Designing a nanobody against a bacterial DUF2190 family protein

The target, a bacterial DUF2190 family protein: MAGDGQQFQASANINVSVFVKISGDNTVETAAADDGAIGIMHESAWDTPIPNANDTIAVPAGQSKRVYQATESCEVIVGAGGLAADDAVKPDANGHGVACVQGEVFSAICTQGAPVGGRAKVLVSAGTMA

The starting nanobody, numbered sequentially along its chain: EVQLVESGGGVVQPGGSLRLSCAASGSTFSFIVMAWYRQAPGKQRELVALILRSGKIHSADSVKGRFTISRVNAKDTVYLQMNSLRPEDTALYYCYMLGRRDDNDDHYWGQGTLVTVSS

Predicted structure:
């Protein structure tokens, strides 16, 4: 499958490897807790350091960057509780990945786990956890 | 070289059944995810169902109770039993597998098998 990653404009600074959601026409923002996300922000840092940023910024507000969407594999920063292989994954308040419980909407499936603060490998895929 | 071969698509009346199958060839590793996706004209590709190596299943709400995914690891094969088919199930159905070898992940797609549900 020839997959060109679609670029989306950022409505605010977005960190690397966090879940993102639509916030406007071809525009995304960091997903909040329990949001249904369209994908995960690319892992590469922006070419120029962003002044006074505490986090690694993938894309500053107003600029565009590739977002991994459904059927793509990538990494996500792991939130509280860690992630294990086979977990259905949803965003937390910072767009980091946390495990779903039954009945919740997931936006990715974990294929290689990681502890809190680490990078888990995931398949971007949306659904409701059974 | 890994290739996915799909079969089982066709034309069926509403309420009918079809069984899709997809087998991988050329693999020397195991697949950690097997799945079916579909794409209807004018729509984005969507997950129908996936099955993890553990046997854990996730399905789209629109097909729960009607479609059943299964896999046979020894044959590197994934199946989709589709019952109670509706016209909105008409789409090109793609087999998907995610493989892991030596810490590298590779994803594989079939070329698609067409399912048409019409009177």
């Amino acid at each position: 499958m020839a997959g060109d990653g679609q670029q989306f404009q950022a409505s605010a600074n977005i960190n690397v490897s966090v879940f993102v959601k639509i916030s406007g026409d071809n525009t995304v923002e960091t997903a909040a807790a329990d949001d249904g996300a369209i994908g995960i922000m690319h892992e590469s840092a922006w070419d120029t350091p962003i002044p006074n940023a505490n986090d690694t910024i993938a894309v500053p507000a107003g600029q565009s960057k590739r977002v991994y969407q459904a059927t793509e594999s990538c990494e996500v920063i792991v939130g509280a509780g860690g992630l294990a292989a086979d977990d259905a994954v949803k965003p937390d308040a910072n767009g980091h990945g946390v495990a779903c419980v039954q009945g919740e909407v997931f936006s990715a499936i974990c294929t290689q786990g990681a502890p809190v603060g680490g990078r888990a490998k995931v398949l971007v895929s949306a659904g409701t956890m059974a | 070289e890994v290739q996915l071969v799909e079969s089982g698509g066709g034309v069926v009346q509403p309420g009918g059944s079809l069984r899709l199958s997809c087998a991988a060839s050329g693999s020397t590793f195991s697949f950690i995810v097997m799945a079916w996706y579909r794409q209807a004209p004018g729509k984005q590709r969507e997950l129908v169902a996936l099955i993890l190596r553990s046997g854990k299943i996730h399905s789209a709400d629109s097909v729960k109770g009607r479609f059943t995914i299964s896999r046979v690891n020894a044959k590197d094969t994934v199946y989709l039993q589709m019952n109670s088919l509706r016209p909105e199930d008409t789409a090109l159905y793609y087999c998907y597998m995610l493989g892991r070898r030596d810490d590298n992940d590779d994803h594989y797609w079939g070329q698609g098998t067409l399912v048409t549900v019409s009177s």

All structures and binding effects described here come from computation rather than measurement.

Round 1. The nanobody receives Ile32Leu in CDR1, and Leu52Ile and Ser54Asp in CDR2. Ile32 rests against target Thr111, Leu52 lies on target Asp86 and Ile109, and Ser54 hydrogen-bonds to that aspartate. The variant is predicted to bind worse and is dropped. No reliable pose emerges, though repulsion between Asp54 and target Asp86 may contribute.

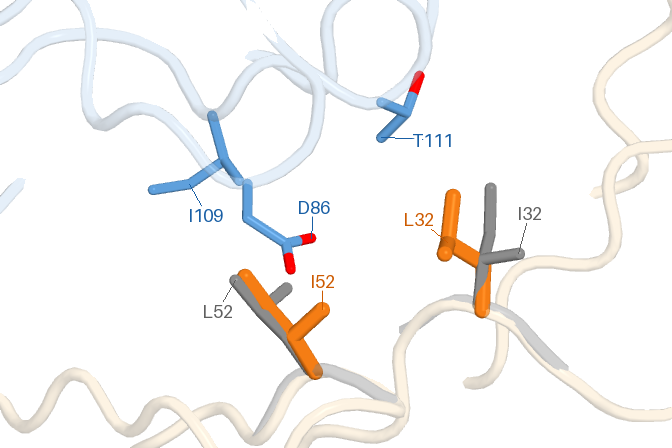
Leu52Ile and Ile32Leu overlaid on the earlier pose near target Asp86, Ile109 and Thr111, with old side chains gray, new ones orange and target residues blue. Throughout, dashed lines are the polar contacts of just the one model drawn; the text goes by what most predictions agree on, which may be fewer bonds.

Round 2. Lys56His in CDR2 accompanies Tyr96Ala and His107Thr in CDR3. Lys56 grazes target Asp86 and Met129, Tyr96 leans on target Leu123, and His107 brushes target Thr71 and Ser73. These replacements are predicted to impair binding, so the starting design stays. The variant's position is uncertain; its smaller side chains may leave gaps.

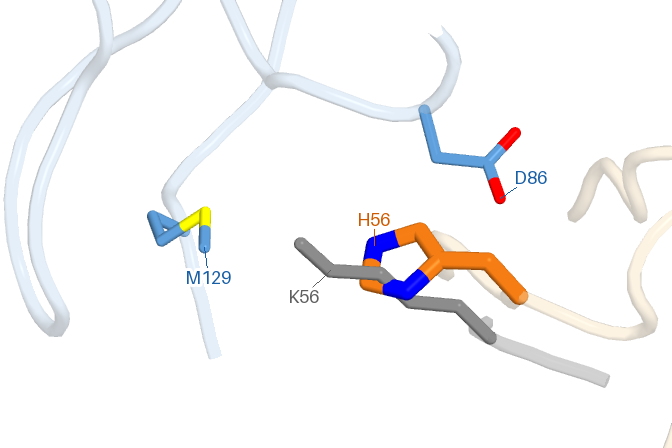
Lys56His beside target Asp86 and Met129.

Round 3. Tyr96Lys and Asp103Gly alter CDR3, where Tyr96 contacts target Leu123 and the Asp103 backbone hydrogen-bonds to target Lys121. Predicted to bind better, this variant becomes the best design so far. Lys96 hydrogen-bonds to the target Thr71 backbone, and Gly103 keeps the Lys121 bond, which needs no side chain. Binder Lys56 and His58 gain bonds to the target Asp86 backbone, while binder Arg45 and Arg100 lose packing on target Met1 and Thr111, respectively. The new bonds may outweigh those losses.

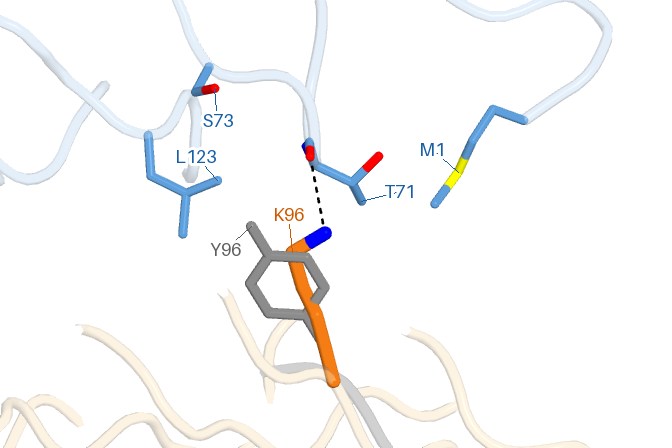
Tyr96Lys among target Met1, Thr71, Ser73 and Leu123.

Round 4. The replacements are Ser54Arg, Leu98Ala and Asp105Pro. Ser54 bonds to target Asp86; in CDR3, Leu98 just reaches target Thr111, and Asp105 touches and hydrogen-bonds to target Ser73. Binding is predicted to be far worse, and none is kept. The complex cannot be modelled reliably. Proline cannot reproduce aspartate's side-chain bond, and arginine may be too long for serine's place.

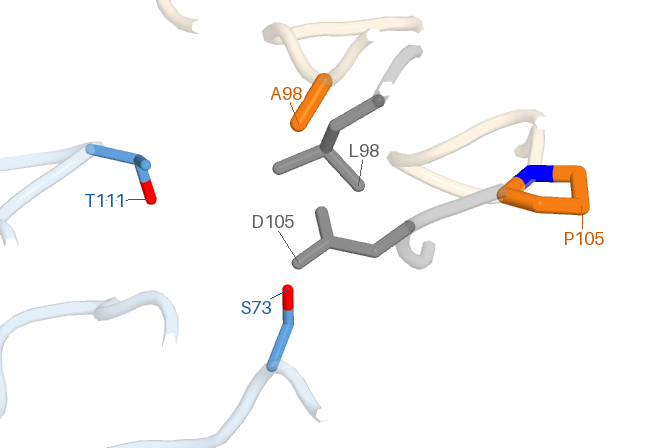
Asp105Pro and Leu98Ala near target Ser73 and Thr111.

Round 5. Lys96Tyr is paired with Gly99Ser in CDR3. Lys96 bonds to the target Thr71 backbone, while Gly99 has no lasting target contact. The pair is predicted to impair binding greatly and is discarded. No clear pose forms; losing lysine's bond or glycine's flexibility could matter.

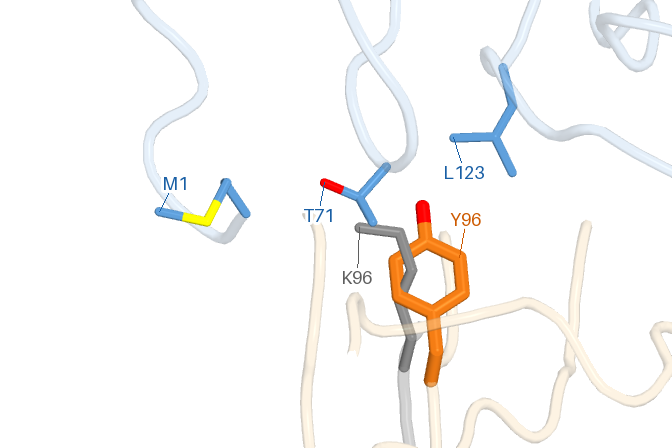
Lys96Tyr near target Met1, Thr71 and Leu123.

Round 6. Ile57Val and His58Phe change CDR2, and Asp102Arg changes CDR3. Only His58 steadily touches the target, bonding to the Asp86 backbone and resting on Ile109. The variant is predicted to bind far better, and all three replacements carry forward. Phe58 covers target Ala88, Phe106 and Ile109, binder Leu50 gains packing on Ile109, and binder Asp61 loses packing on target Thr128. A nonpolar ring plausibly suits this hydrophobic patch, although Val57 and Arg102, without steady contacts, could help indirectly.

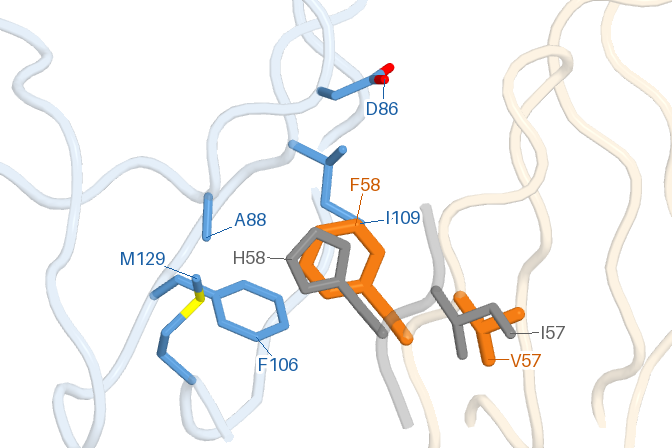
His58Phe and Ile57Val near target Asp86, Ala88, Phe106, Ile109 and Met129.

Round 7. Lys96Tyr and Gly99Ser are now applied to the round 6 design, whose Lys96 bonds to the target Thr71 backbone and whose Gly99 makes no steady contact. They are predicted to impair binding severely and are not retained. Tyr96 settles on target Leu123, and Ser99 finds no partner. The missing Thr71 bond may explain part of the decline.

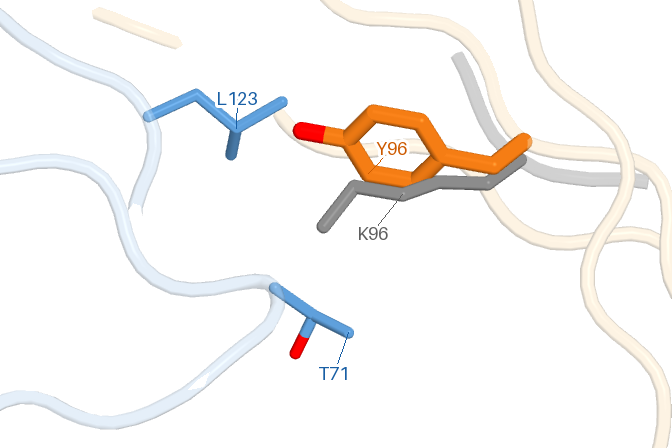
Lys96Tyr with target Thr71 and Leu123.

Round 8. Leu50Tyr in CDR2 joins Arg100Val and Asp105His in CDR3. Leu50 contacts target Ile109, and Asp105 bonds to target Ser73. Arg100 hydrogen-bonds to the backbone and side chain of target Thr111 and lies against the similarly charged target Lys121. The variant is predicted to bind much worse and is set aside. Its placement is unresolved. Valine cannot supply arginine's side-chain bonds, and tyrosine may crowd the hydrophobic patch.

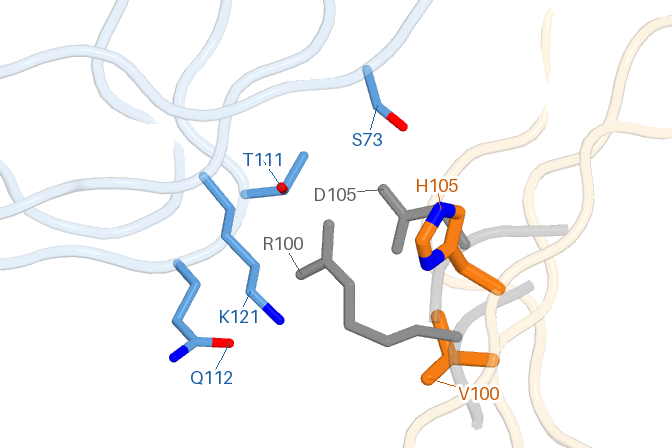
Asp105His and Arg100Val overlaid on the earlier pose near target Ser73, Thr111, Gln112 and Lys121.

Round 9. Next come Ser54Asp, Phe58Val and Leu98Pro. Ser54 bonds to target Asp86, Phe58 covers the hydrophobic patch, and Leu98 skims target Ser73. Much worse binding is predicted, leaving the best design so far unchanged. There is no dependable pose, but charge repulsion, reduced nonpolar coverage and a distorted CDR3 backbone are all possible causes.

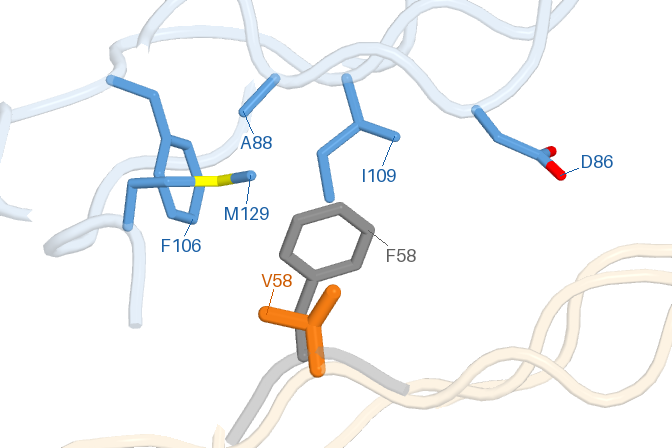
Phe58Val overlaid on the earlier pose near target Asp86, Ala88, Phe106, Ile109 and Met129.

Round 10. Lys96Tyr and Gly99Ser are combined with Asp106Pro, also in CDR3. Lys96 bonds to the target Thr71 backbone; Gly99 and Asp106 lack steady contacts. This combination is predicted to improve binding and becomes the best design so far. Tyr96 now both rests on target Thr71 and bonds to its backbone, and binder Leu98 packs against target Ser73. Binder Gly103 loses its bond to target Lys121, and binder His107 its contacts with target Glu72 and Ser73. Only Asp106Pro distinguishes this variant from round 7, so it accounts for the reversal. Like Ser99, Pro106 has no steady target contact; it may instead constrain the loop in a way that positions Tyr96.

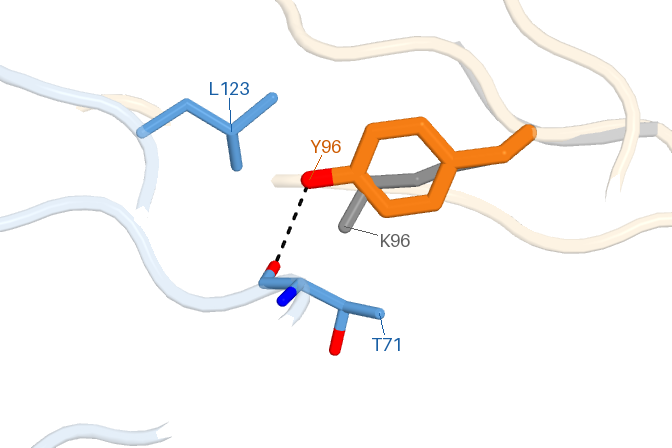
Lys96Tyr beside target Thr71 and Leu123.

Round 11. Leu52Glu, Arg100Phe and Asp105Glu are introduced together. Leu52 lies on target Asp86 and Ile109, Arg100 touches and bonds to target Thr111 near Lys121, and Asp105 bonds to target Ser73. The set is predicted to impair binding sharply and is dropped. The pose is uncertain. Glu52 may repel target Asp86, and phenylalanine lacks arginine's hydrogen-bond donors.

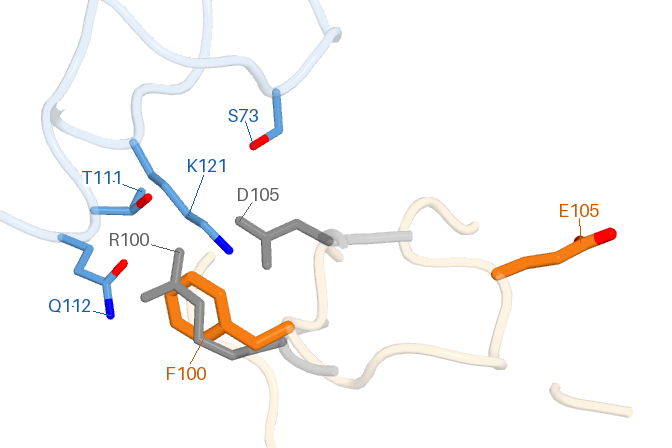
Arg100Phe and Asp105Glu overlaid on the earlier pose near target Ser73, Thr111, Gln112 and Lys121.

Round 12. The variant carries Leu50Asn, Phe58Pro and Leu98Lys. Leu50 and Phe58 meet the target's hydrophobic patch, and Leu98 rests on target Ser73. It is predicted to bind far worse and goes no further. No convincing complex forms, perhaps because three nonpolar contacts give way to polar or backbone-restricting residues.

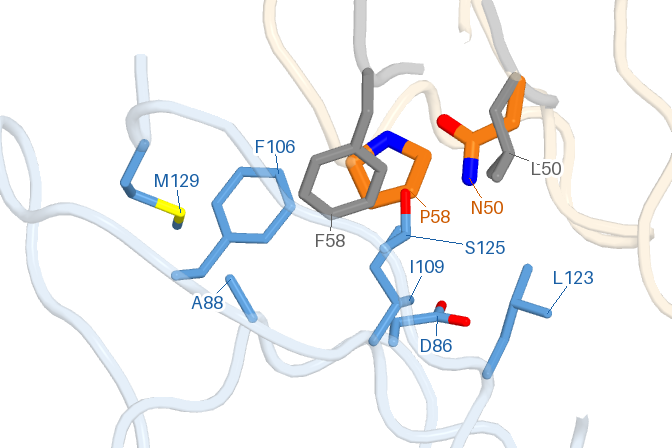
Phe58Pro and Leu50Asn overlaid on the earlier pose near target Asp86, Ala88, Phe106, Ile109, Leu123, Ser125 and Met129.

Round 13. Leu98Ile and Asp105Ser replace two residues that meet target Ser73, through packing and a hydrogen bond, respectively. Although chemically modest, they are predicted to impair binding greatly, and neither stays. Without a reliable pose the cause is unclear, but this site may demand a precise shape and reach.

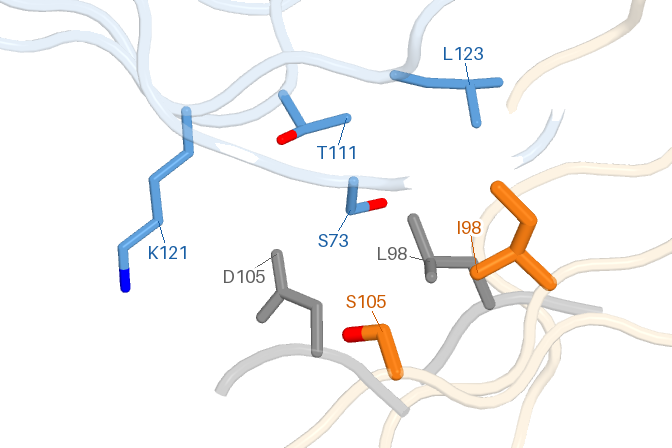
Asp105Ser and Leu98Ile near target Ser73, Thr111, Lys121 and Leu123.

Round 14. Lys56Asn, Phe58Leu and Tyr96His are tested. Lys56 bonds to the target Asp86 backbone, Phe58 spans the hydrophobic patch, and Tyr96 touches and bonds to target Thr71. The prediction is far worse binding, so the round 10 design stays. The variant has no settled orientation; its shorter side chains may fall short of their partners.

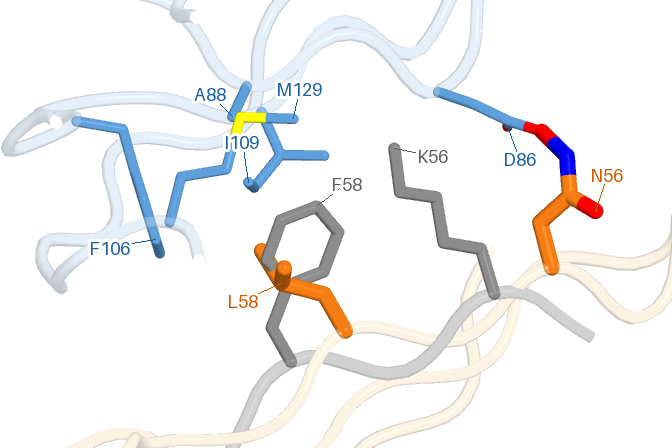
Phe58Leu and Lys56Asn near target Asp86, Ala88, Phe106, Ile109 and Met129.

Round 15. Leu52His accompanies Tyr96Phe. Leu52 contacts target Asp86 and Ile109, while Tyr96 engages target Thr71. This variant is predicted to bind much worse and is discarded. It cannot be placed with confidence. Histidine may fit leucine's space poorly, and phenylalanine lacks tyrosine's hydrogen-bonding hydroxyl.

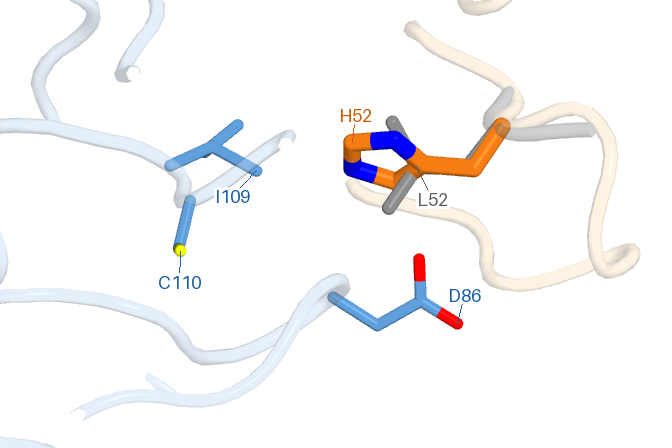
Leu52His overlaid on the earlier pose near target Asp86, Ile109 and Cys110.

Round 16. Phe58Thr is paired with Tyr96Phe, altering the residues that meet the target's hydrophobic patch and Thr71. The replacements are predicted to impair binding severely and are not kept. Again no trustworthy pose appears. Threonine probably covers too little of the patch, but its effect cannot be separated from the loss of the tyrosine hydroxyl.

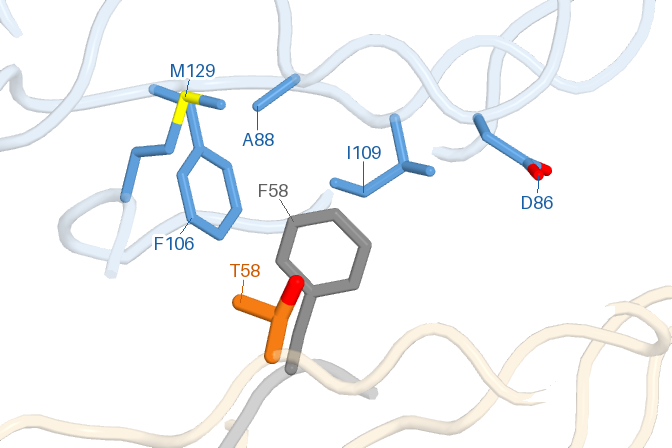
Phe58Thr near target Asp86, Ala88, Phe106, Ile109 and Met129.

The best design overall comes from round 10 and is predicted to bind far better than the start, with a confidently modelled interface. It carries Ile57Val, His58Phe, Gly99Ser, Asp102Arg, Asp103Gly and Asp106Pro, with Tyr96 restored.

Its sequence is: EVQLVESGGGVVQPGGSLRLSCAASGSTFSFIVMAWYRQAPGKQRELVALILRSGKVFSADSVKGRFTISRVNAKDTVYLQMNSLRPEDTALYYCYMLSRRRGNDPHYWGQGTLVTVSS

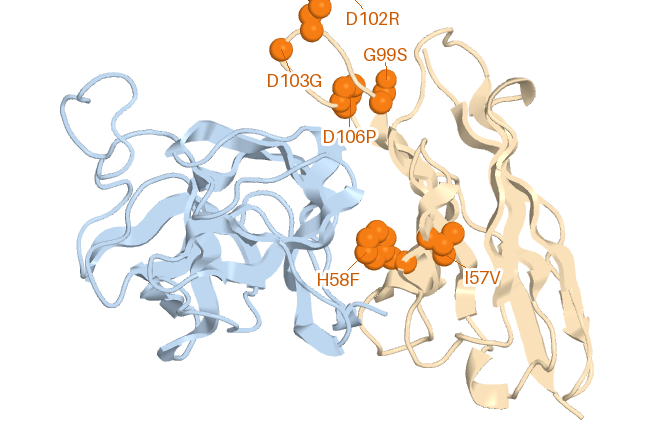
The final complex, with the target pale blue, the binder pale orange and side chains that differ from the start as orange spheres.

Against this target, the predictions favor nonpolar coverage of Ala88, Phe106 and Ile109, supplied by the ring of binder Phe58 with Leu50 and Leu52 alongside. At target Asp86 they favor the hydrogen-bond donors of binder Ser54 and Lys56. Target Thr111 is met by the packing of binder Ile32 and the long donor side chain of Arg100, and target Leu123 by binder Val33. Target Thr71 takes aromatic packing from binder Tyr37, Tyr96 and Trp109, plus a hydrogen bond from Tyr96, which is favored over lysine when accompanied by Ser99 and Pro106. At target Ser73, the favored pairing is binder Leu98 for packing and Asp105 as an acceptor.

The predictions argue against acidic residues at binder positions 52 and 54, smaller residues at 58, removing the donor groups at 96 or 100, and reshaping 98 and 105. Because replacements were made in groups, these cautions rest on combinations rather than on tests of single residues.